Interviewer: The target is the regulatory protein TetR from Mycobacteriales: MGRRPGFDAAQVIAVSRNLFWSRGFDAVSVSDVEAATGLSRSSLYHAFGSMRGLFDAAVNDYLDNVVRPRLSALRGDDVDGDALPDYLRGLSAAIEHLERSDAPTGCLLIGTASGTLATDDTIRRVIADYHAELLAAITRGVRARYPSDTDPEVSARATAITGAVVAAMTLARVDSAAAVDLVDVTLATLR

The starting minibinder is: MDKLKVVDQLKSVKEFLDFLVKNVPDPESEEFETLVYFFLWMFPSPDGKVYTSKEILKMFRELK

A model of the two together, with the target as the first chain:
Amino acid sequence: MGRRPGFDAAQVIAVSRNLFWSRGFDAVSVSDVEAATGLSRSSLYHAFGSMRGLFDAAVNDYLDNVVRPRLSALRGDDVDGDALPDYLRGLSAAIEHLERSDAPTGCLLIGTASGTLATDDTIRRVIADYHAELLAAITRGVRARYPSDTDPEVSARATAITGAVVAAMTLARVDSAAAVDLVDVTLATLR
Amino acid sequence: MDKLKVVDQLKSVKEFLDFLVKNVPDPESEEFETLVYFFLWMFPSPDGKVYTSKEILKMFRELK
């Protein structure tokens, strides 16, 4: 198994993902990608077809390498009762760290919903599927922590917590203290 | 405190486990749990693999 020196598609995608995640699709030019990756415009178009093709690859990378790994403790058949509080602790700690770095935080996909791609049917379906996946994972965490609660009680709490997580990710780059407060208040409700 | 900064600079599961053994040896502590979830949040695929917190805890206890 080998790769060519000087071009690694996985690394180009990951760098581009972080750029789109930080700025949104509409604010990222081909020149920005050239500068961040070191790859020429012609090589970028050859490999990915278009800026949209590169963005689609970045979205898939975000889902597979950022979102799903972070939800791993909240998925499957044997979710621990502490999995959801620990997920929230990780999110809170990550938001606090944001102040010290240019690393992206928040949600690439929700940010995409406010730009020119908001009416794109494929993007809307991807965002809806992401939200459903997040809600399902949090629901599993709520069920594991409150096994005696009724389905409506579990659903209500999971819906509220999912909303708080999305809101915290949205706020993280604007007002990290408010985002941390929201996560910590949410965590405190999980007795 | 600087433990979050130190963990952010660690790039492997081994480095992270060594840090925990030295600096946060009580796996029942809230600090231990927070650092485990922070590490996994910041490095979703350390060493090219996905780990759960339970796997990290198991590996930690094998070092102790």
């Amino acid at each position: 198994m080998g790769r060519r020196p000087g071009f690694d598609a996985a690394q180009v995608i990951a760098v581009s993902r972080n750029l789109f995640w930080s700025r949104g699709f509409d604010a990222v030019s081909v020149s920005d990608v050239e500068a961040a990756t070191g790859l020429s415009r012609s090589s970028l178009y050859h490999a990915f077809g278009s800026m949209r093709g590169l963005f689609d690859a970045a979205v898939n990378d975000y889902l597979d390498n950022v979102v799903r790994p972070r939800l791993s403790a909240l998925r499957g058949d044997d979710v621990d009762g502490d999995a959801l509080p620990d997920y929230l602790r990780g999110l809170s700690a990550a938001i606090e760290h944001l102040e010290r770095s240019d690393a992206p935080t928040g949600c690439l996909l929700i940010g995409t919903a406010s730009g020119t791609l908001a009416t794109d049917d494929t993007i809307r379906r991807v965002i809806a599927d992401y939200h459903a996946e997040l809600l399902a994972a949090i629901t599993r965490g709520v069920r594991a922590r409150y096994p005696s609660d009724t389905d409506p009680e579990v659903s209500a709490r999971a819906t509220a917590i999912t909303g708080a997580v999305v809101a915290a990710m949205t706020l993280a780059r604007v007002d990290s203290a408010a985002a941390v407060d929201l996560v910590d208040v949410t965590l405190a409700t999980l007795r | 405190m600087d433990k979050l900064k130190v963990v952010d600079q660690l790039k492997s599961v081994k480095e992270f486990l060594d840090f925990l053994v030295k600096n946060v040896p009580d796996p029942e502590s809230e600090e231990f749990e927070t650092l485990v979830y922070f590490f996994l949040w910041m490095f979703p695929s350390p060493d090219g693999k996905v780990y759960t917190s339970k796997e990290i805890l198991k590996m930690f206890r094998e070092l102790k």

All structures and outcomes here are computed predictions and may not match real binding.

Should the binder mutant p.Leu4Tyr bind worse than the starting design?

Designer: No, it is predicted to bind far better, and becomes the parent. In helix 1, Leu4 only grazes target Ala93 and Arg100, whereas tyrosine rests against target His97, plausibly ring against ring. The pose also shifts: binder Asp8 leaves His97, and binder Lys54 gains a salt bridge to target Asp82.

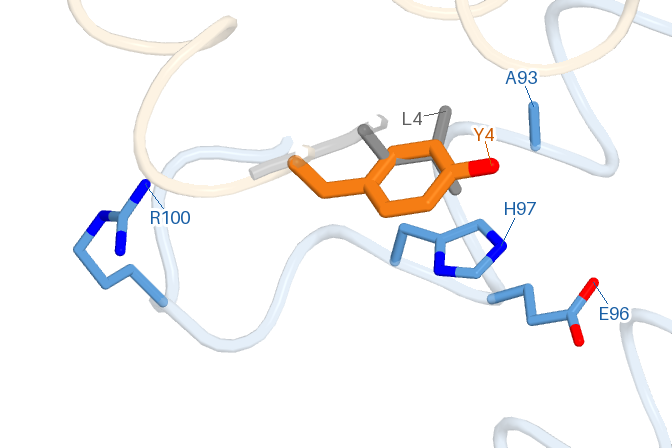
p.Leu4Tyr near target Ala93, His97 and Arg100, with the old side chain gray, the new orange and target residues blue. Throughout, dashed lines are the polar contacts of just the one model drawn; the text goes by what most predictions agree on, which may be fewer bonds.

Interviewer: Does binding survive p.Phe38Asp + p.Lys54Arg intact?

Designer: No, predicted binding weakens sharply, with no reliable pose. The parent's Phe38, in helix 3, covers target Ala93, Ala94 and His97. A carboxylate probably suits that largely nonpolar patch poorly, though the change at Lys54 in helix 4 may contribute.

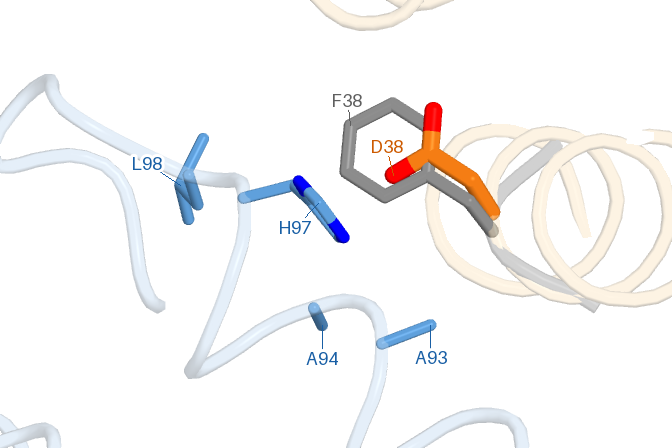
p.Phe38Asp laid onto the parent's pose, beside target Ala93, Ala94 and His97.

Interviewer: Does binding get better or worse with p.Tyr4Gln?

Designer: Far worse, the prediction says. Glutamine still reaches target His97, which suggests that contact alone is insufficient and tyrosine's broad ring matters.

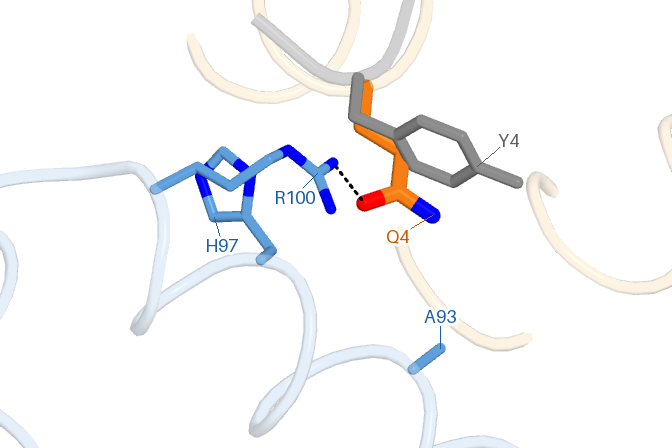
p.Tyr4Gln beside target Ala93, His97 and Arg100.

Interviewer: Should p.Tyr4His + p.Ser45Asp bind worse than the parent?

Designer: Yes, it is expected to bind far worse. His4 keeps the contact with target His97 and adds a hydrogen bond, while binder loop position 45 has no lasting contact before or after. The contacts don't explain this loss.

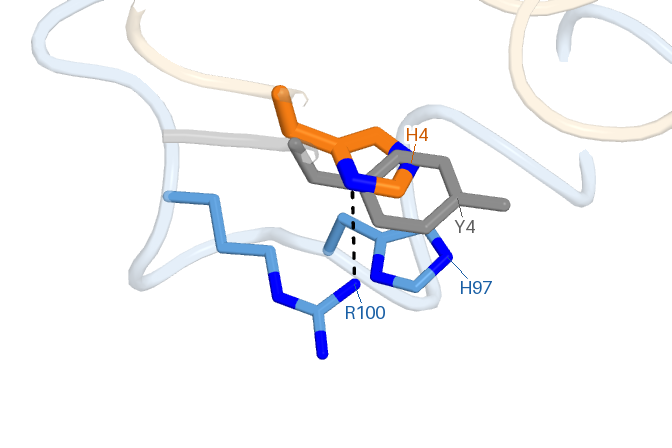
p.Tyr4His beside target His97 and Arg100.

Interviewer: Does binding hold up under p.Asp2Asn + p.Phe38Lys?

Designer: No, modelled binding falls steeply, and the binder's placement becomes uncertain. Its loop residue Asp2 has no stable target partner, so I suspect the charge replacing Phe38 over the target's alanines, though neither change is isolated.

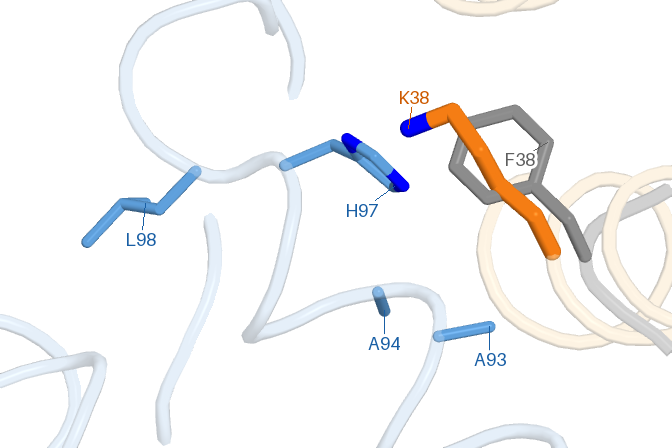
p.Phe38Lys beside target Ala93, Ala94, His97 and Leu98.

Interviewer: Is p.Trp41Leu + p.Lys54His better or worse?

Designer: Much worse, as computed. Trp41, in helix 3, nestles among target Arg70, Tyr87, Gly90, Leu91, Ala94 and Met169, with a backbone hydrogen bond to Arg70. Leucine loses that bond, Ala94 and Met169, apparently underfilling the pocket. His54 also gives up the salt bridge to target Asp82.

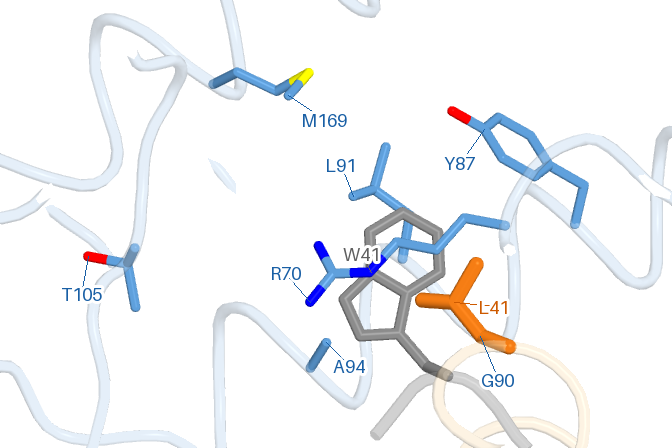
p.Trp41Leu among target Arg70, Tyr87, Leu91, Ala94 and Met169.

Interviewer: Would p.Trp41Lys bind worse than the parent?

Designer: Yes, far worse in the prediction, which finds no convincing pose. Lysine would put a charge and a thin, flexible chain into a mostly hydrophobic pocket.

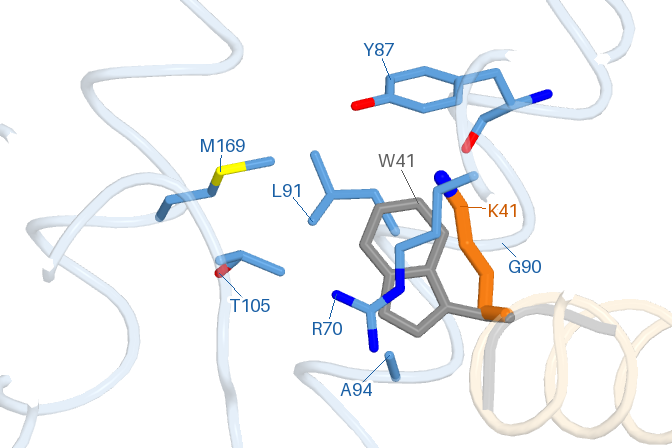
p.Trp41Lys laid onto the parent's pose, among target Tyr87, Leu91 and Met169.

Interviewer: Does binding survive p.Tyr4Ala?

Designer: No, it is predicted to weaken greatly, leaving the pose uncertain. A methyl group presumably cannot replace the ring against target His97.

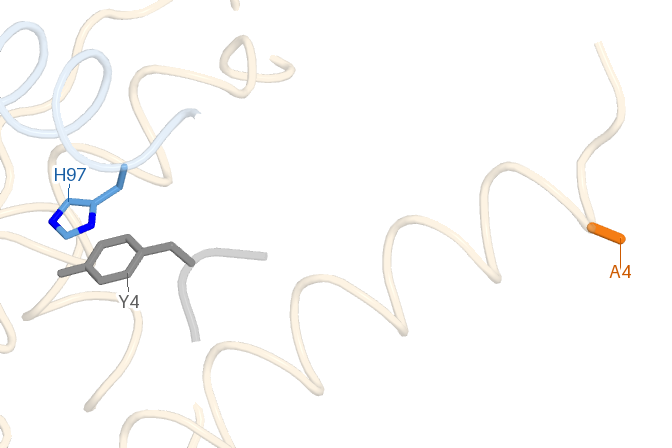
p.Tyr4Ala laid onto the parent's pose, beside target His97.

Interviewer: Which way does binding go with p.Tyr4Thr + p.Tyr37Glu?

Designer: Far down in the model, with no dependable pose. The binder loses one ring against target His97 and another, in helix 3, against target Asp86 and Arg89. Glutamate might also repel Asp86, but either change could be responsible.

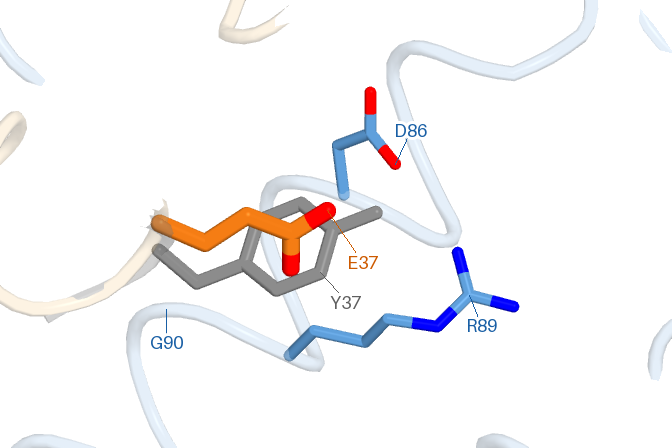
p.Tyr37Glu laid onto the parent's pose, beside target Asp86, Arg89 and Gly90.

Interviewer: Should p.Tyr4Phe + p.Trp41Phe bind worse than the parent?

Designer: No, it is predicted to bind better, and both changes carry forward. Phe4 still meets target His97, so the hydroxyl seems dispensable. Phe41 retains most pocket contacts, losing target Met169 and the hydrogen bond to Arg70. Binder Met42 now touches Arg70, while binder Phe38 leaves His97. A smaller ring appears sufficient for the pocket, but neither change earns the credit alone.

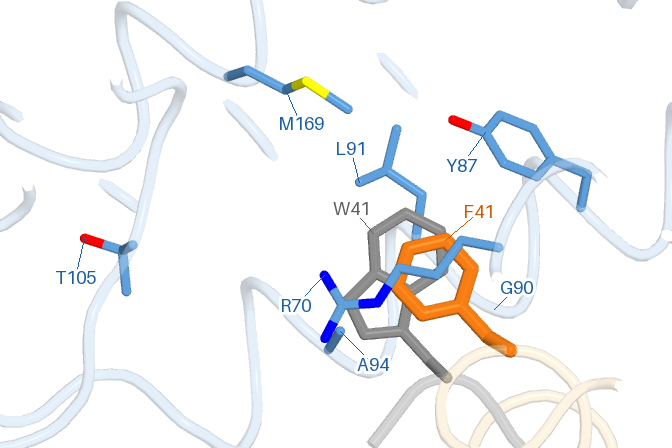
p.Trp41Phe among target Arg70, Tyr87, Leu91, Ala94 and Met169.

Interviewer: Does binding stay intact with p.Tyr37Glu + p.Phe38Ile?

Designer: No, computed binding drops heavily, and no trustworthy pose emerges. Two neighboring rings go, one from target Asp86 and Arg89, the other from target Ala93, Ala94 and Leu98. Isoleucine is hydrophobic, but with glutamate alongside, we can't judge it separately.

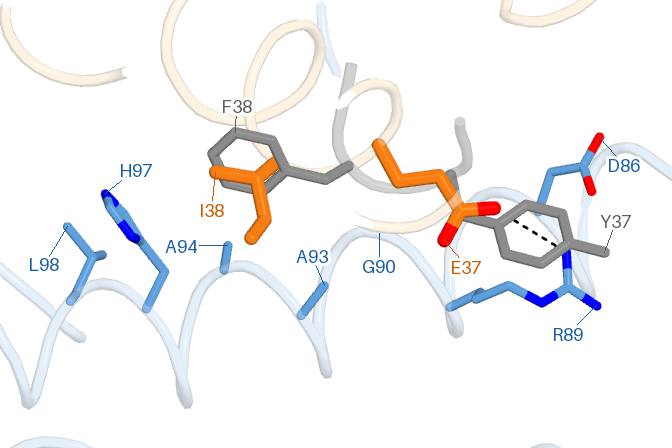
p.Tyr37Glu + p.Phe38Ile beside target Asp86, Arg89, Ala93, Ala94 and Leu98.

Interviewer: Is binding stronger or weaker with p.Phe41Glu + p.Lys54Thr?

Designer: Far weaker, by prediction, and the pose is unresolved. Burying glutamate beside target Tyr87 and Leu91 is probably costly, and threonine cannot keep the salt bridge to target Asp82.

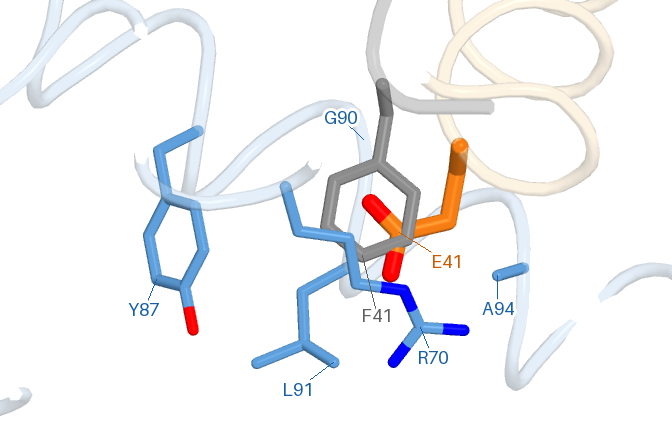
p.Phe41Glu among target Arg70, Tyr87, Gly90, Leu91 and Ala94.

Interviewer: Would p.Ser45Asn + p.Ser53Pro bind worse than the parent?

Designer: No, it is expected to bind better, and becomes the parent. Ser45 only brushes target Ser72, while the longer asparagine hydrogen-bonds to it. In helix 4, Pro53 trades serine's hydrogen bond to target Asp86 for packing against that residue. The added reach or proline's rigidity could help.

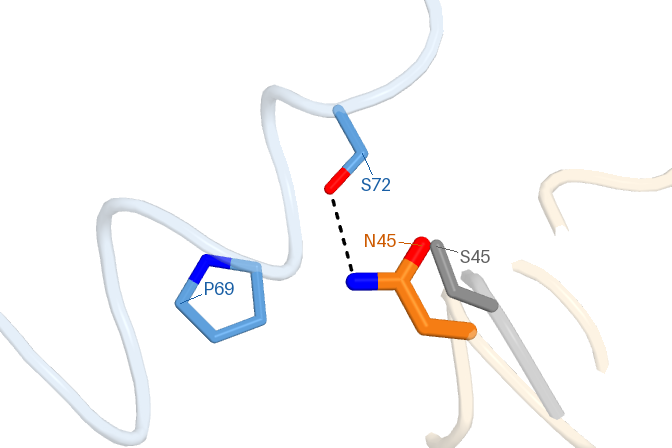
p.Ser45Asn beside target Pro69 and Ser72.

Interviewer: Does binding survive p.Phe4Val + p.Phe38His intact?

Designer: No, it weakens greatly in the model. Val4 touches target His97, Arg100 and Ser101, and His38 hydrogen-bonds to His97 but abandons target Ala93, Ala94 and Leu98. Binder Met42 also leaves Leu98. New polar contacts appear elsewhere, yet seemingly cannot make up for the lost hydrophobic cover.

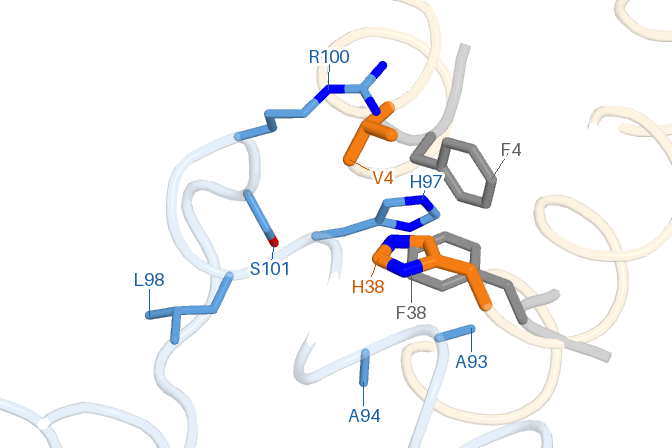
p.Phe4Val + p.Phe38His beside target Ala94, His97, Leu98, Arg100 and Ser101.

Interviewer: Does binding get worse or better with p.Phe4Tyr + p.Pro44Gly?

Designer: Better, according to the prediction, so both changes stay. Tyr4 keeps the contact with target His97. In the loop, Pro44 leans on target Pro69 and Arg70, which glycine hardly reaches. Binder Asn45 now contacts target Ser72 without a hydrogen bond, and binder Lys5 and Lys54 lose their salt bridges. These contacts don't explain the gain, though glycine may relax the loop.

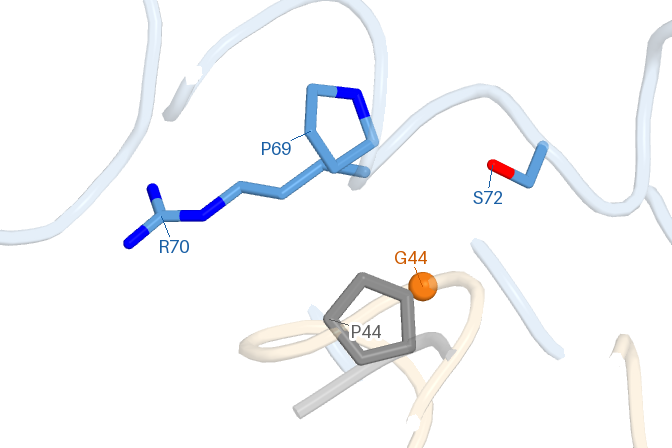
p.Pro44Gly beside target Pro69, Arg70 and Ser72.

Interviewer: Should p.Phe41Val + p.Gly44Asp bind worse than this parent?

Designer: Yes, far worse, as modelled. Valine loses target Leu91 and Ala94, probably leaving the pocket partly empty. Asp44 meets target Pro69 while binder Asn45 leaves target Ser72, so the loop may share the blame.

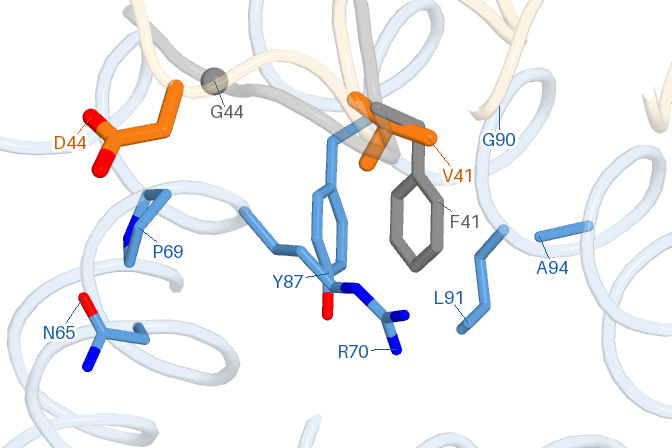
p.Phe41Val + p.Gly44Asp among target Pro69, Arg70, Tyr87, Leu91 and Ala94.

Interviewer: Does binding hold up under p.Lys5His + p.Val50Trp?

Designer: No, predicted binding is much weaker. In helix 1, His5 gains target Leu98, where lysine has no regular partner. In the loop, Val50 lies against target Ser72 and Ala73; tryptophan keeps only Ala73, and binder Asn45 also loses Ser72. The extra bulk may unseat the loop.

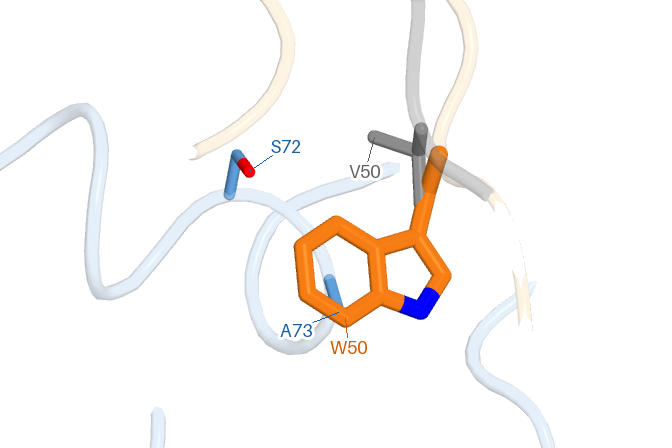
p.Val50Trp beside target Ser72 and Ala73.

Interviewer: Does binding rise or fall with p.Tyr37His + p.Phe43Asp?

Designer: Most likely neither: predicted binding is about the same, and the parent stays. His37 preserves the contacts with target Asp86 and Arg89, suggesting another ring can serve. Position 43, in helix 3, only skims target Pro69 either way. Binder Asn45 loses target Ser72 here too, so that contact seems inessential.

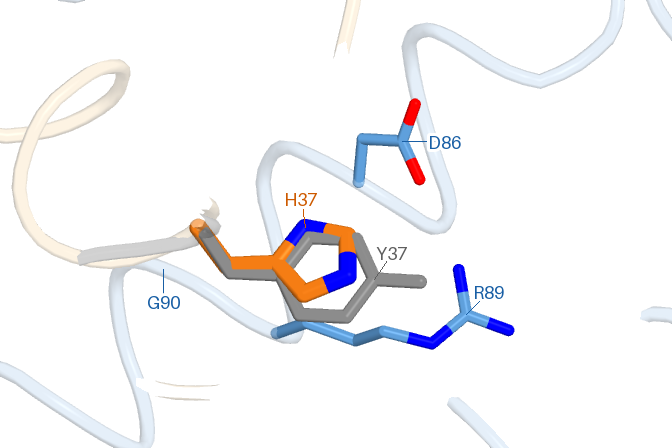
p.Tyr37His beside target Asp86, Arg89 and Gly90.

Interviewer: Which design is best overall?

Designer: The one carrying p.Leu4Tyr + p.Trp41Phe + p.Pro44Gly + p.Ser45Asn + p.Ser53Pro. It has a confidently modelled interface and is predicted to bind far better than the start: MDKYKVVDQLKSVKEFLDFLVKNVPDPESEEFETLVYFFLFMFGNPDGKVYTPKEILKMFRELK

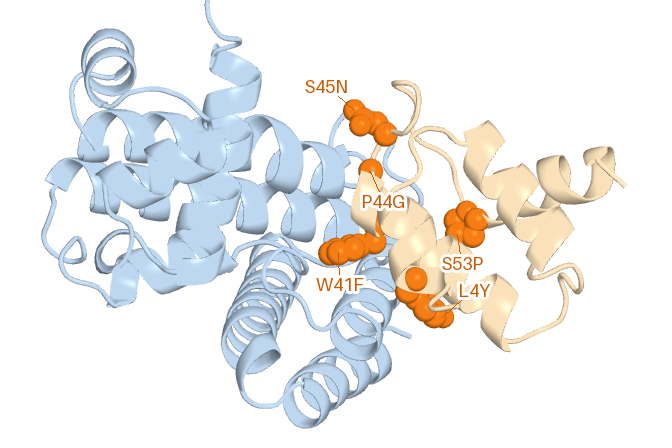
The final complex, with the target pale blue, the binder pale orange and side chains differing from the start as orange spheres.

Interviewer: What does this target want from a binder?

Designer: The predictions favor aromatic rings at the heart of the interface. That means tyrosine or phenylalanine at binder position 4 against target His97, and phenylalanine at 38 over target Ala93, Ala94 and Leu98. Position 41 takes phenylalanine or tryptophan in the pocket around target Tyr87 and Leu91, and 37 takes tyrosine, or perhaps histidine, beside target Asp86 and Arg89.

At the edge they favor binder Gly44, Asn45, Val50 and Pro53, although those positions are only varied in pairs of changes. They disfavor mutants with charges at 38 or 41, glutamate at 37, small or non-aromatic side chains at 4 or 41, and possibly bulk at 50.